The nanobody covered a surface made mostly of loops, with a few helical residues, on a CoA-binding protein from Bradymonas sediminis. This surface mixes charged side chains with prolines and other nonpolar groups. All structures and outcomes described here are model predictions, and none was checked by experiment.

Target sequence: MNDAQITELLKKSKNVAVVGASTNPDKSSHKIPAYLLRSGFNIIPVHPKAEEIFGQRAYPSLQDIPVPVDIVDIFRPEPEIPDIAREAIAINAPVVWVQKGLKSQEAAQIAKDAGVTYFEDVCLGATVKRLGLGPDGDAK

Starting nanobody: QVQLQESGGGLVQAGGSLRLSCAASGSIIKYNDVTWYRQAPGKQREWVATMEFTGSPNYASSVEGRFTLSRDNAKNTVYLQMNSLKPEDTAVYYCNLERYGDEYWGQGTQVTVSS

Co-folded model of the target and the binder:
Amino acid sequence: MNDAQITELLKKSKNVAVVGASTNPDKSSHKIPAYLLRSGFNIIPVHPKAEEIFGQRAYPSLQDIPVPVDIVDIFRPEPEIPDIAREAIAINAPVVWVQKGLKSQEAAQIAKDAGVTYFEDVCLGATVKRLGLGPDGDAK
Amino acid sequence: QVQLQESGGGLVQAGGSLRLSCAASGSIIKYNDVTWYRQAPGKQREWVATMEFTGSPNYASSVEGRFTLSRDNAKNTVYLQMNSLKPEDTAVYYCNLERYGDEYWGQGTQVTVSS
């Protein structure tokens, strides 16, 4: 997808489920979702035990989320990513986004076969910022 | 069950170096963040550095440039190389691993830096 297509997709997206969200503010899996929240997305943390992260209600699984999910954003180790992609498909999420430093050929194929838009090895927060979709006062 | 064992602490003069090890049971370092914390007597536990499971290290500003994380996935071990040690680095150093929402802590290793 080119930048114009990604911009349109992100502008249409509201509900972002973050699988592997962290309660630790010093980790990327906390900082990036917090940035996305400030950018106007509804961030839905997925965490096996935490009830709240970044002031947002957290859920133990994707299946527990009571609203449609537009983007499943993944901060989990590569061996776990294919199963998370299957879970995203099962809840009818149209986009799977695998964060920077993470790749899965199997998950990419699962998403392709299901007609789901798939990104990997790219930071969603940096993409939002680069495309000018971030919060007020951020540099372009 | 996850078990963590720190080692490599000791007494060292200011300006010296130590290398701490955090060895985990099982092959889990590759898939989990490992964080070093330290606690000096009478002070709150302080974040020192995190080896994110992606292999990306992060450091507290007080140690950046002096401390270096590395890992050996085959040995299931994270290392903290501590150079240019100062008396204020004196603390018990703990490694921490979070897996599936549970936290695991080592017993800690004492680092003492004499002036």

Numbering is sequential along each chain, with no antibody scheme applied. Mutations always refer to the binder, and each variant was compared with the template, the best design up to that point.

Initially, binder D33 (CDR1) and E98 (CDR3) formed salt bridges with target K27, and binder E52 (CDR2) hydrogen-bonded to target S28. In the framework, W47 lay against target D26, and Y37 hydrogen-bonded to target N24.

Variant 1, T54->S + D102->V, was inferior by the score. In the template, T54 (CDR2) rested on target L102, and D102 (CDR3) formed a salt bridge with target K49. The variant could not be placed confidently. Valine cannot pair with lysine, a plausible but unproven cause.

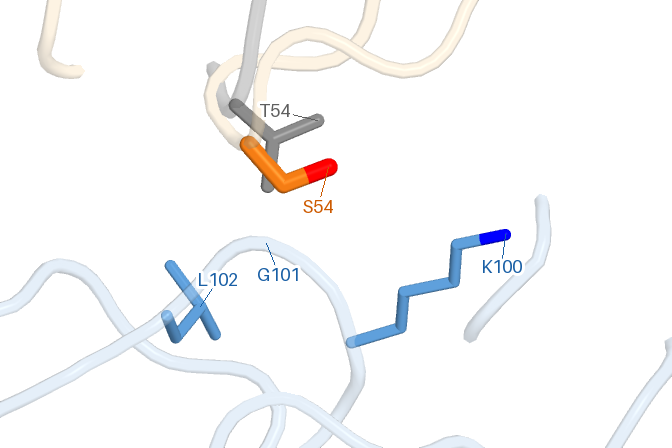
T54->S near target K100, G101 and L102, with the old side chain gray, the new one orange and target residues blue. Each close-up shows one of several predicted models, with close polar atoms joined by dashes; the text goes by what most predictions agree on, which may be fewer bonds.

Variant 2, Y100->V + G101->A + D102->N, also scored as inferior. Within CDR3, Y100 and G101 had only grazed the surface around target P48 and K49. No reliable binding mode emerged, perhaps because neutral asparagine gave up the salt bridge to that lysine.

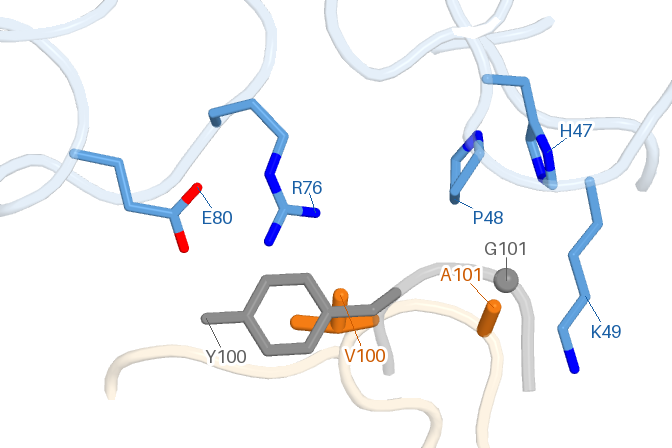
Y100->V + G101->A beside target H47, P48, K49, R76 and E80.

Variant 3, Y100->R + G101->H, proved inferior. It retained binder D102, yet its position on the target was uncertain. The faint original contacts of the two mutated residues did not explain this.

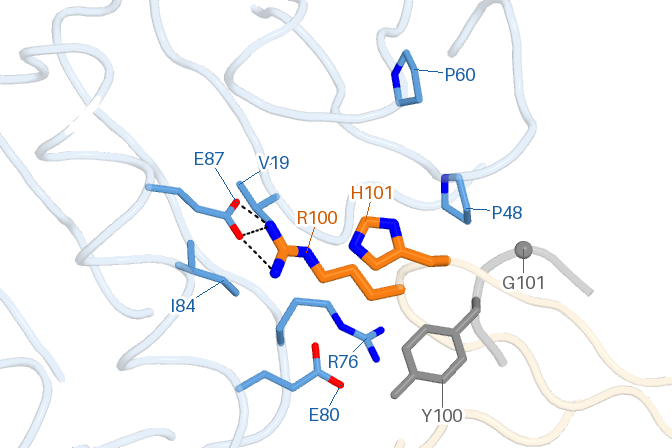
Y100->R + G101->H near target P48, R76 and E80.

The score rated variant 4, Y31->F + F53->Y, inferior. Y31 (CDR1) had lain against target P77 and P79, and F53 (CDR2) against target F75, R76, P77 and L102. Both rings remained, but one lost a hydroxyl and the other gained one. No dependable complex was predicted, and either change could have been responsible.

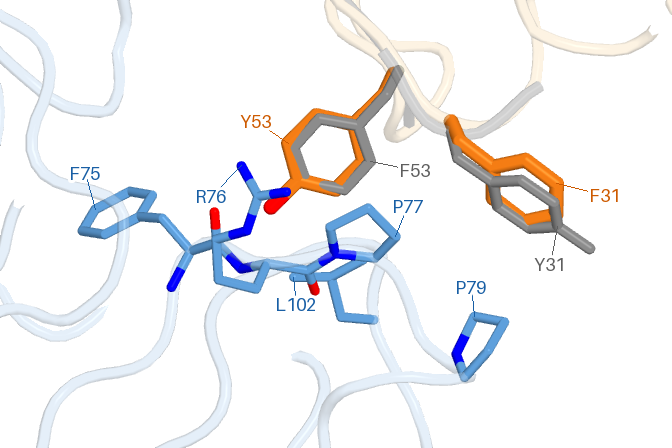
Y31->F + F53->Y with target F75, R76, P77, P79 and L102.

Variant 5, N58->H + G101->W, was inferior as well. N58 (CDR2) had brushed target D26, and binder G101 had brushed target H47, P48 and K49. The larger side chains may have fitted poorly, but the model offered no trustworthy arrangement to inspect.

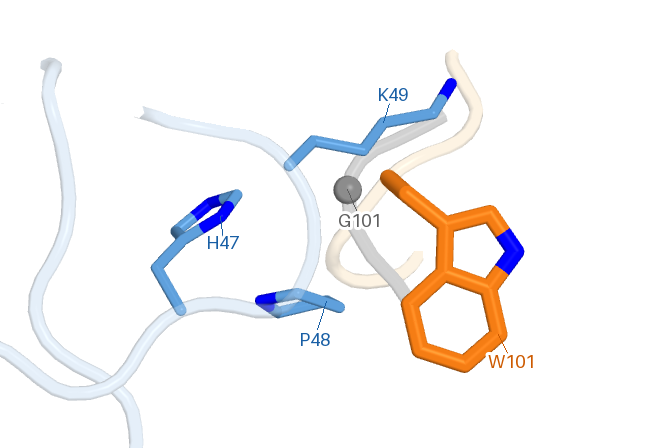
G101->W beside target H47, P48 and K49.

Variant 6, K30->R + T54->S, was superior by the score and became the template. Neither lysine nor arginine at position 30 (CDR1) made a steady contact. S54 rested on target G101 as well as L102, suggesting that the smaller residue sat closer, while binder Y37 lost its hydrogen bond to target N24. Serine's presence here also pointed to D102->V as the likelier liability in variant 1.

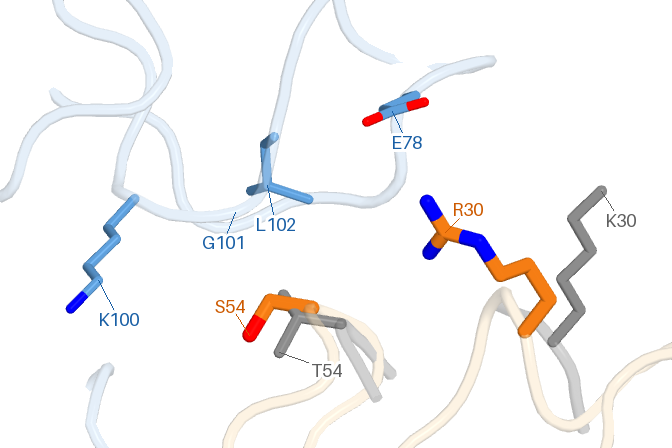
K30->R + T54->S with target E78, K100, G101 and L102.

Variant 7, Y31->I + Y100->E, came out inferior. In the new template, binder Y31 lay on the two target prolines and Y100 on target R76. Aromatic rings suit both kinds of partner, and removing the two rings may explain why no convincing pose remained.

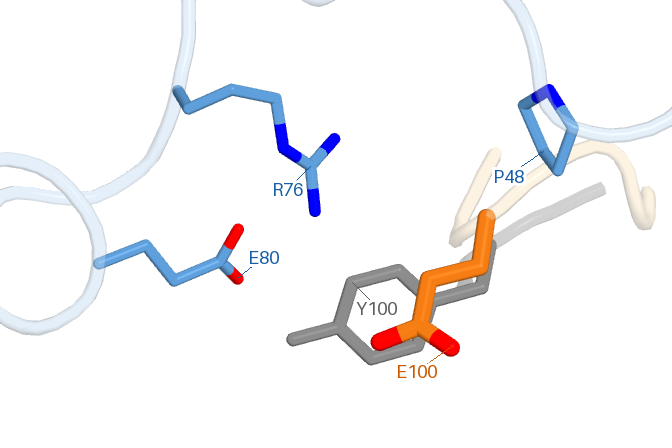
Y100->E near target P48, R76 and E80.

By the score, variant 8, D33->E + S54->M, was inferior. Binder D33 had paired with target K27, and S54 had sat against target G101 and L102. Both replacements were longer and may have disturbed the spacing, although the placement was too uncertain to tell.

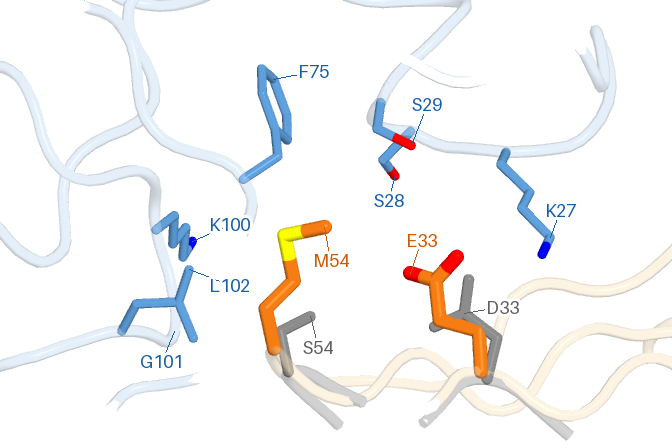
D33->E + S54->M with target K27, S28, F75, G101 and L102.

Variant 9, F53->H + Y100->R + G101->Y, was far superior and was carried forward. H53 kept phenylalanine's packing on target R76, P77 and L102, and its polar ring hydrogen-bonded to the backbone of target F75. Y101 lay against target H47, P48 and R76, where glycine had offered almost nothing. R100 only skimmed target R76 and E80, and binder Y31 lost contact with target P77. The new hydrogen bond and tyrosine packing were plausible sources of the gain, but no mutation was isolated.

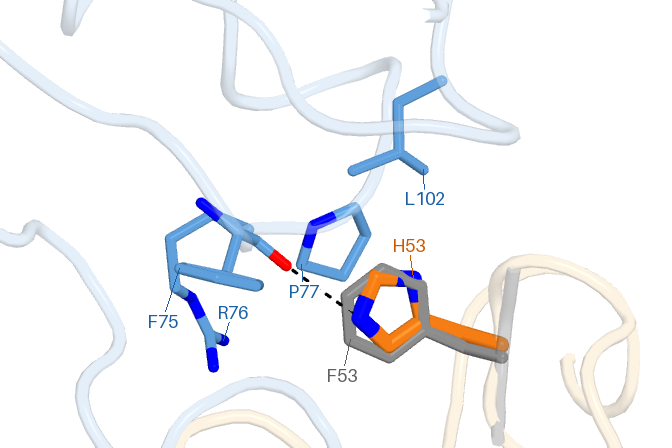
F53->H among target F75, R76, P77 and L102.

Variant 10, S54->Y + D102->E, scored as inferior. Y54 added target F75 to serine's contacts, and E102 preserved the salt bridge with target K49. With no interaction evidently lost, the contacts left the decline unexplained.

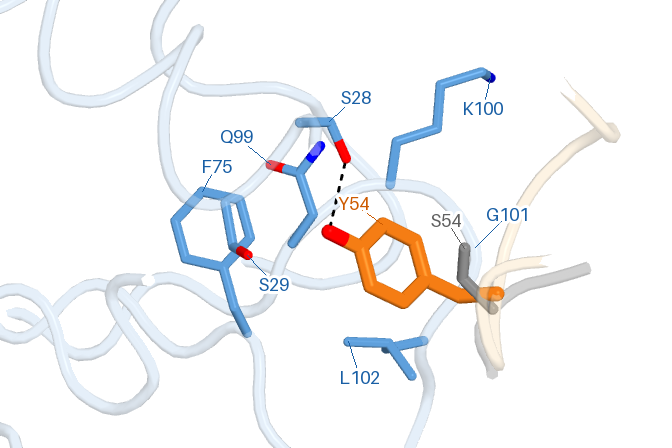
S54->Y near target F75, G101 and L102.

Variant 11, Y31->P + E52->D, was far inferior. Binder Y31 had covered target P79, while E52 had touched target K27 and made hydrogen bonds to target S28, including its backbone. No confident complex resulted. Aspartate may have been too short for those bonds, and proline may have distorted CDR1.

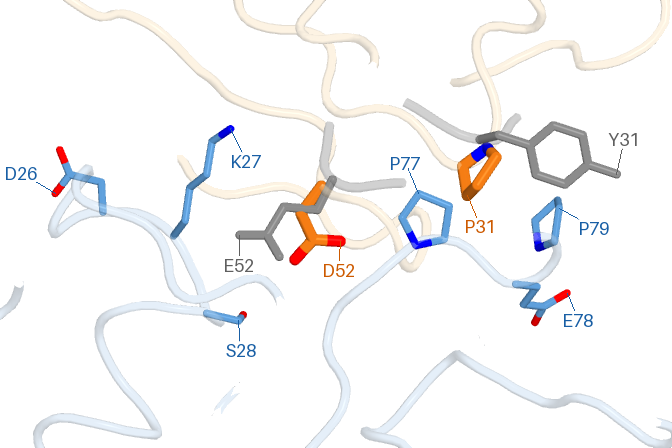
Y31->P + E52->D, laid onto the earlier design's pose, with target K27, S28, P77 and P79.

Variant 12, H53->F + Y101->E, likewise proved far inferior by the score. Phenylalanine could not supply histidine's bond to the target F75 backbone, and glutamate lacked the ring that had covered target H47, P48 and R76. The binder had no well-defined position.

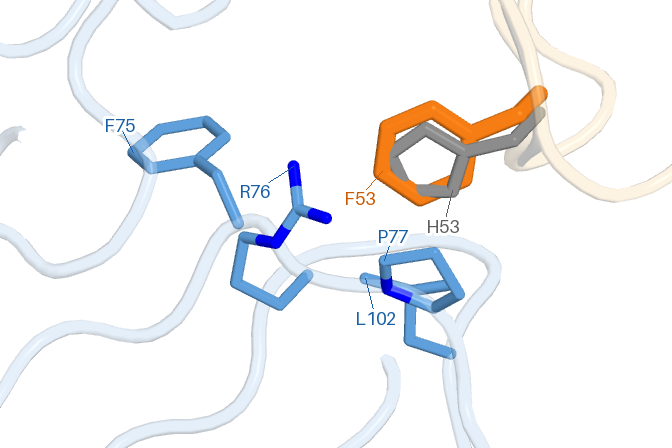
H53->F beside target F75, R76, P77 and L102.

Variant 13, I28->T + P57->K, was superior and replaced the template. Neither position 28 (CDR1) nor position 57 (CDR2) touched the target steadily, before or after mutation, so their contacts did not account for the gain. An indirect effect on loop shape was possible.

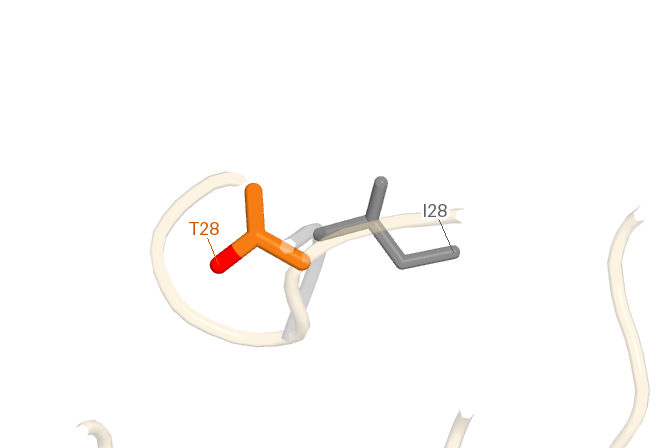
I28->T, with no target residue close enough to be drawn.

Variant 14, I29->V + H53->F, was inferior by the score. Position 29 (CDR1) had no lasting contact with either side chain. F53 packed on target F75, R76, P77 and L102 without the backbone hydrogen bond, and binder Y101 lost contact with target R76. This supported a role for histidine, and the milder decline suggested that Y101->E had contributed in variant 12.

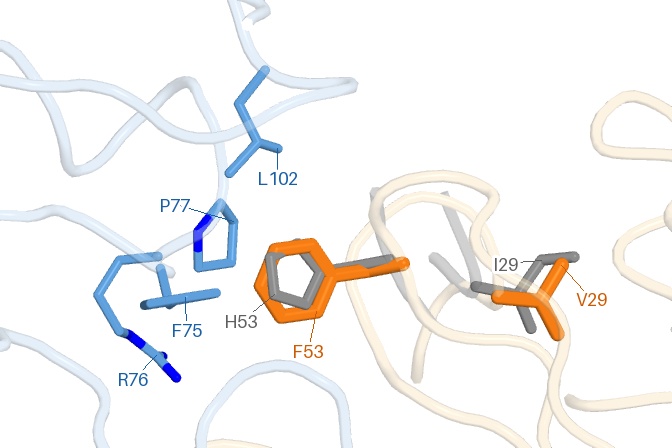
I29->V + H53->F with target F75, R76, P77 and L102.

The score placed variant 15, S54->H + N58->W, as far inferior. H54 kept serine's partners, target G101 and L102. W58 hydrogen-bonded to target S28 and packed on target K31, both of which asparagine had scarcely reached, and binder T50 gained contact with target K27. These added contacts did not explain the drop, though the extra bulk may have strained CDR2.

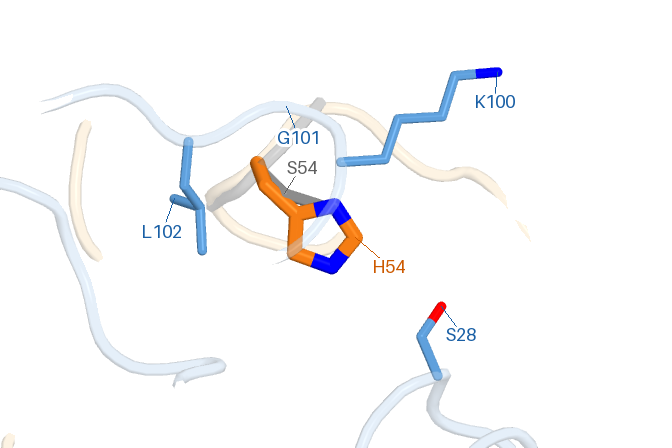
S54->H near target S28, K100, G101 and L102.

Variant 16, Y31->D + E98->N + Y101->Q, was also far inferior. It removed the binder rings that lay on target P79 and around target P48, along with one acid paired with target K27. Any of these losses could explain why the model found no credible pose.

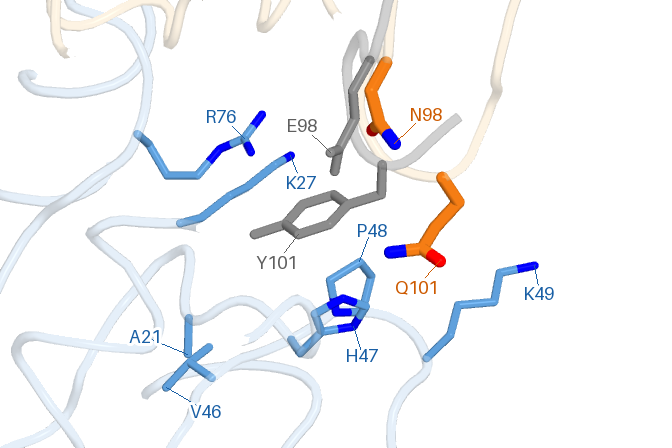
E98->N + Y101->Q with target K27, H47, P48 and R76.

Variant 17, N58->K + D102->H, was inferior. K58 gained a hydrogen bond to target S28, but H102 only grazed target K49, with which aspartate had formed a salt bridge. Losing that charge pair may have outweighed the new bond.

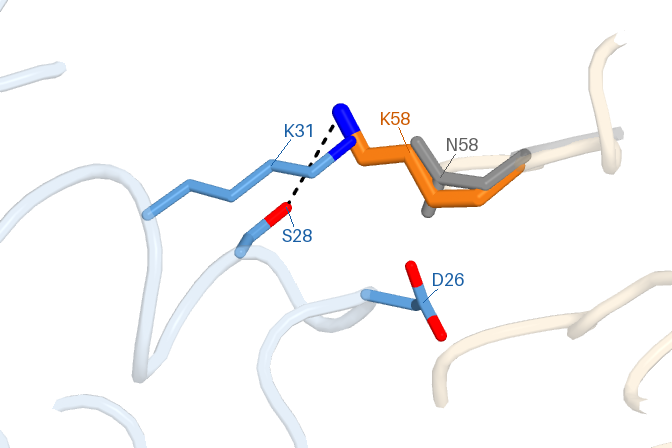
N58->K near target D26, S28 and K31.

The best design was variant 13, far superior to the start by the score. It carried I28->T + K30->R + F53->H + T54->S + P57->K + Y100->R + G101->Y. Its interface was predicted with confidence and included a salt bridge from binder R30 to target E78, not seen when that arginine first appeared.

Final nanobody: QVQLQESGGGLVQAGGSLRLSCAASGSTIRYNDVTWYRQAPGKQREWVATMEHSGSKNYASSVEGRFTLSRDNAKNTVYLQMNSLKPEDTAVYYCNLERRYDEYWGQGTQVTVSS

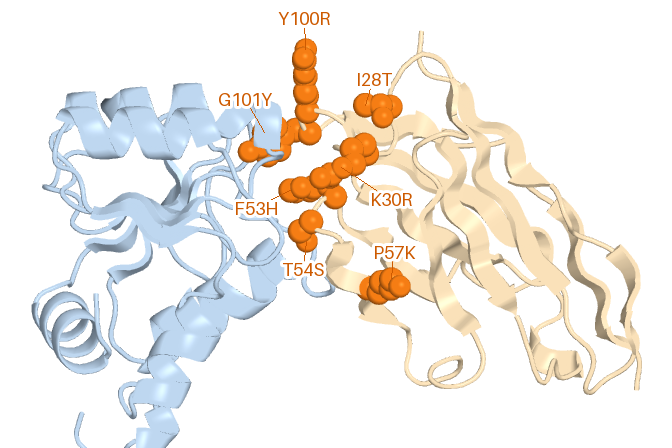
The final complex, with the target pale blue, the binder pale orange and side chains that differ from the start as orange spheres.

The predictions favored binder acids facing the target's lysines, D33 and E98 at K27 and D102 at K49, with binder E52 hydrogen-bonding to target S28. They also favored binder rings on the target's proline-containing patches: Y31 on P79, Y101 on H47, P48 and R76, and H53 beside P77, where it could also bond to the F75 backbone. A small serine at binder position 54 suited target G101 and L102, while binder W47 and R30 met target D26 and E78, respectively.

Because mutations were always combined, these preferences remain inferences. The predictions argued against neutralizing the binder's interface acids or changing their length, replacing Y31 or Y101, and enlarging positions 54 or 58, even when this added contacts.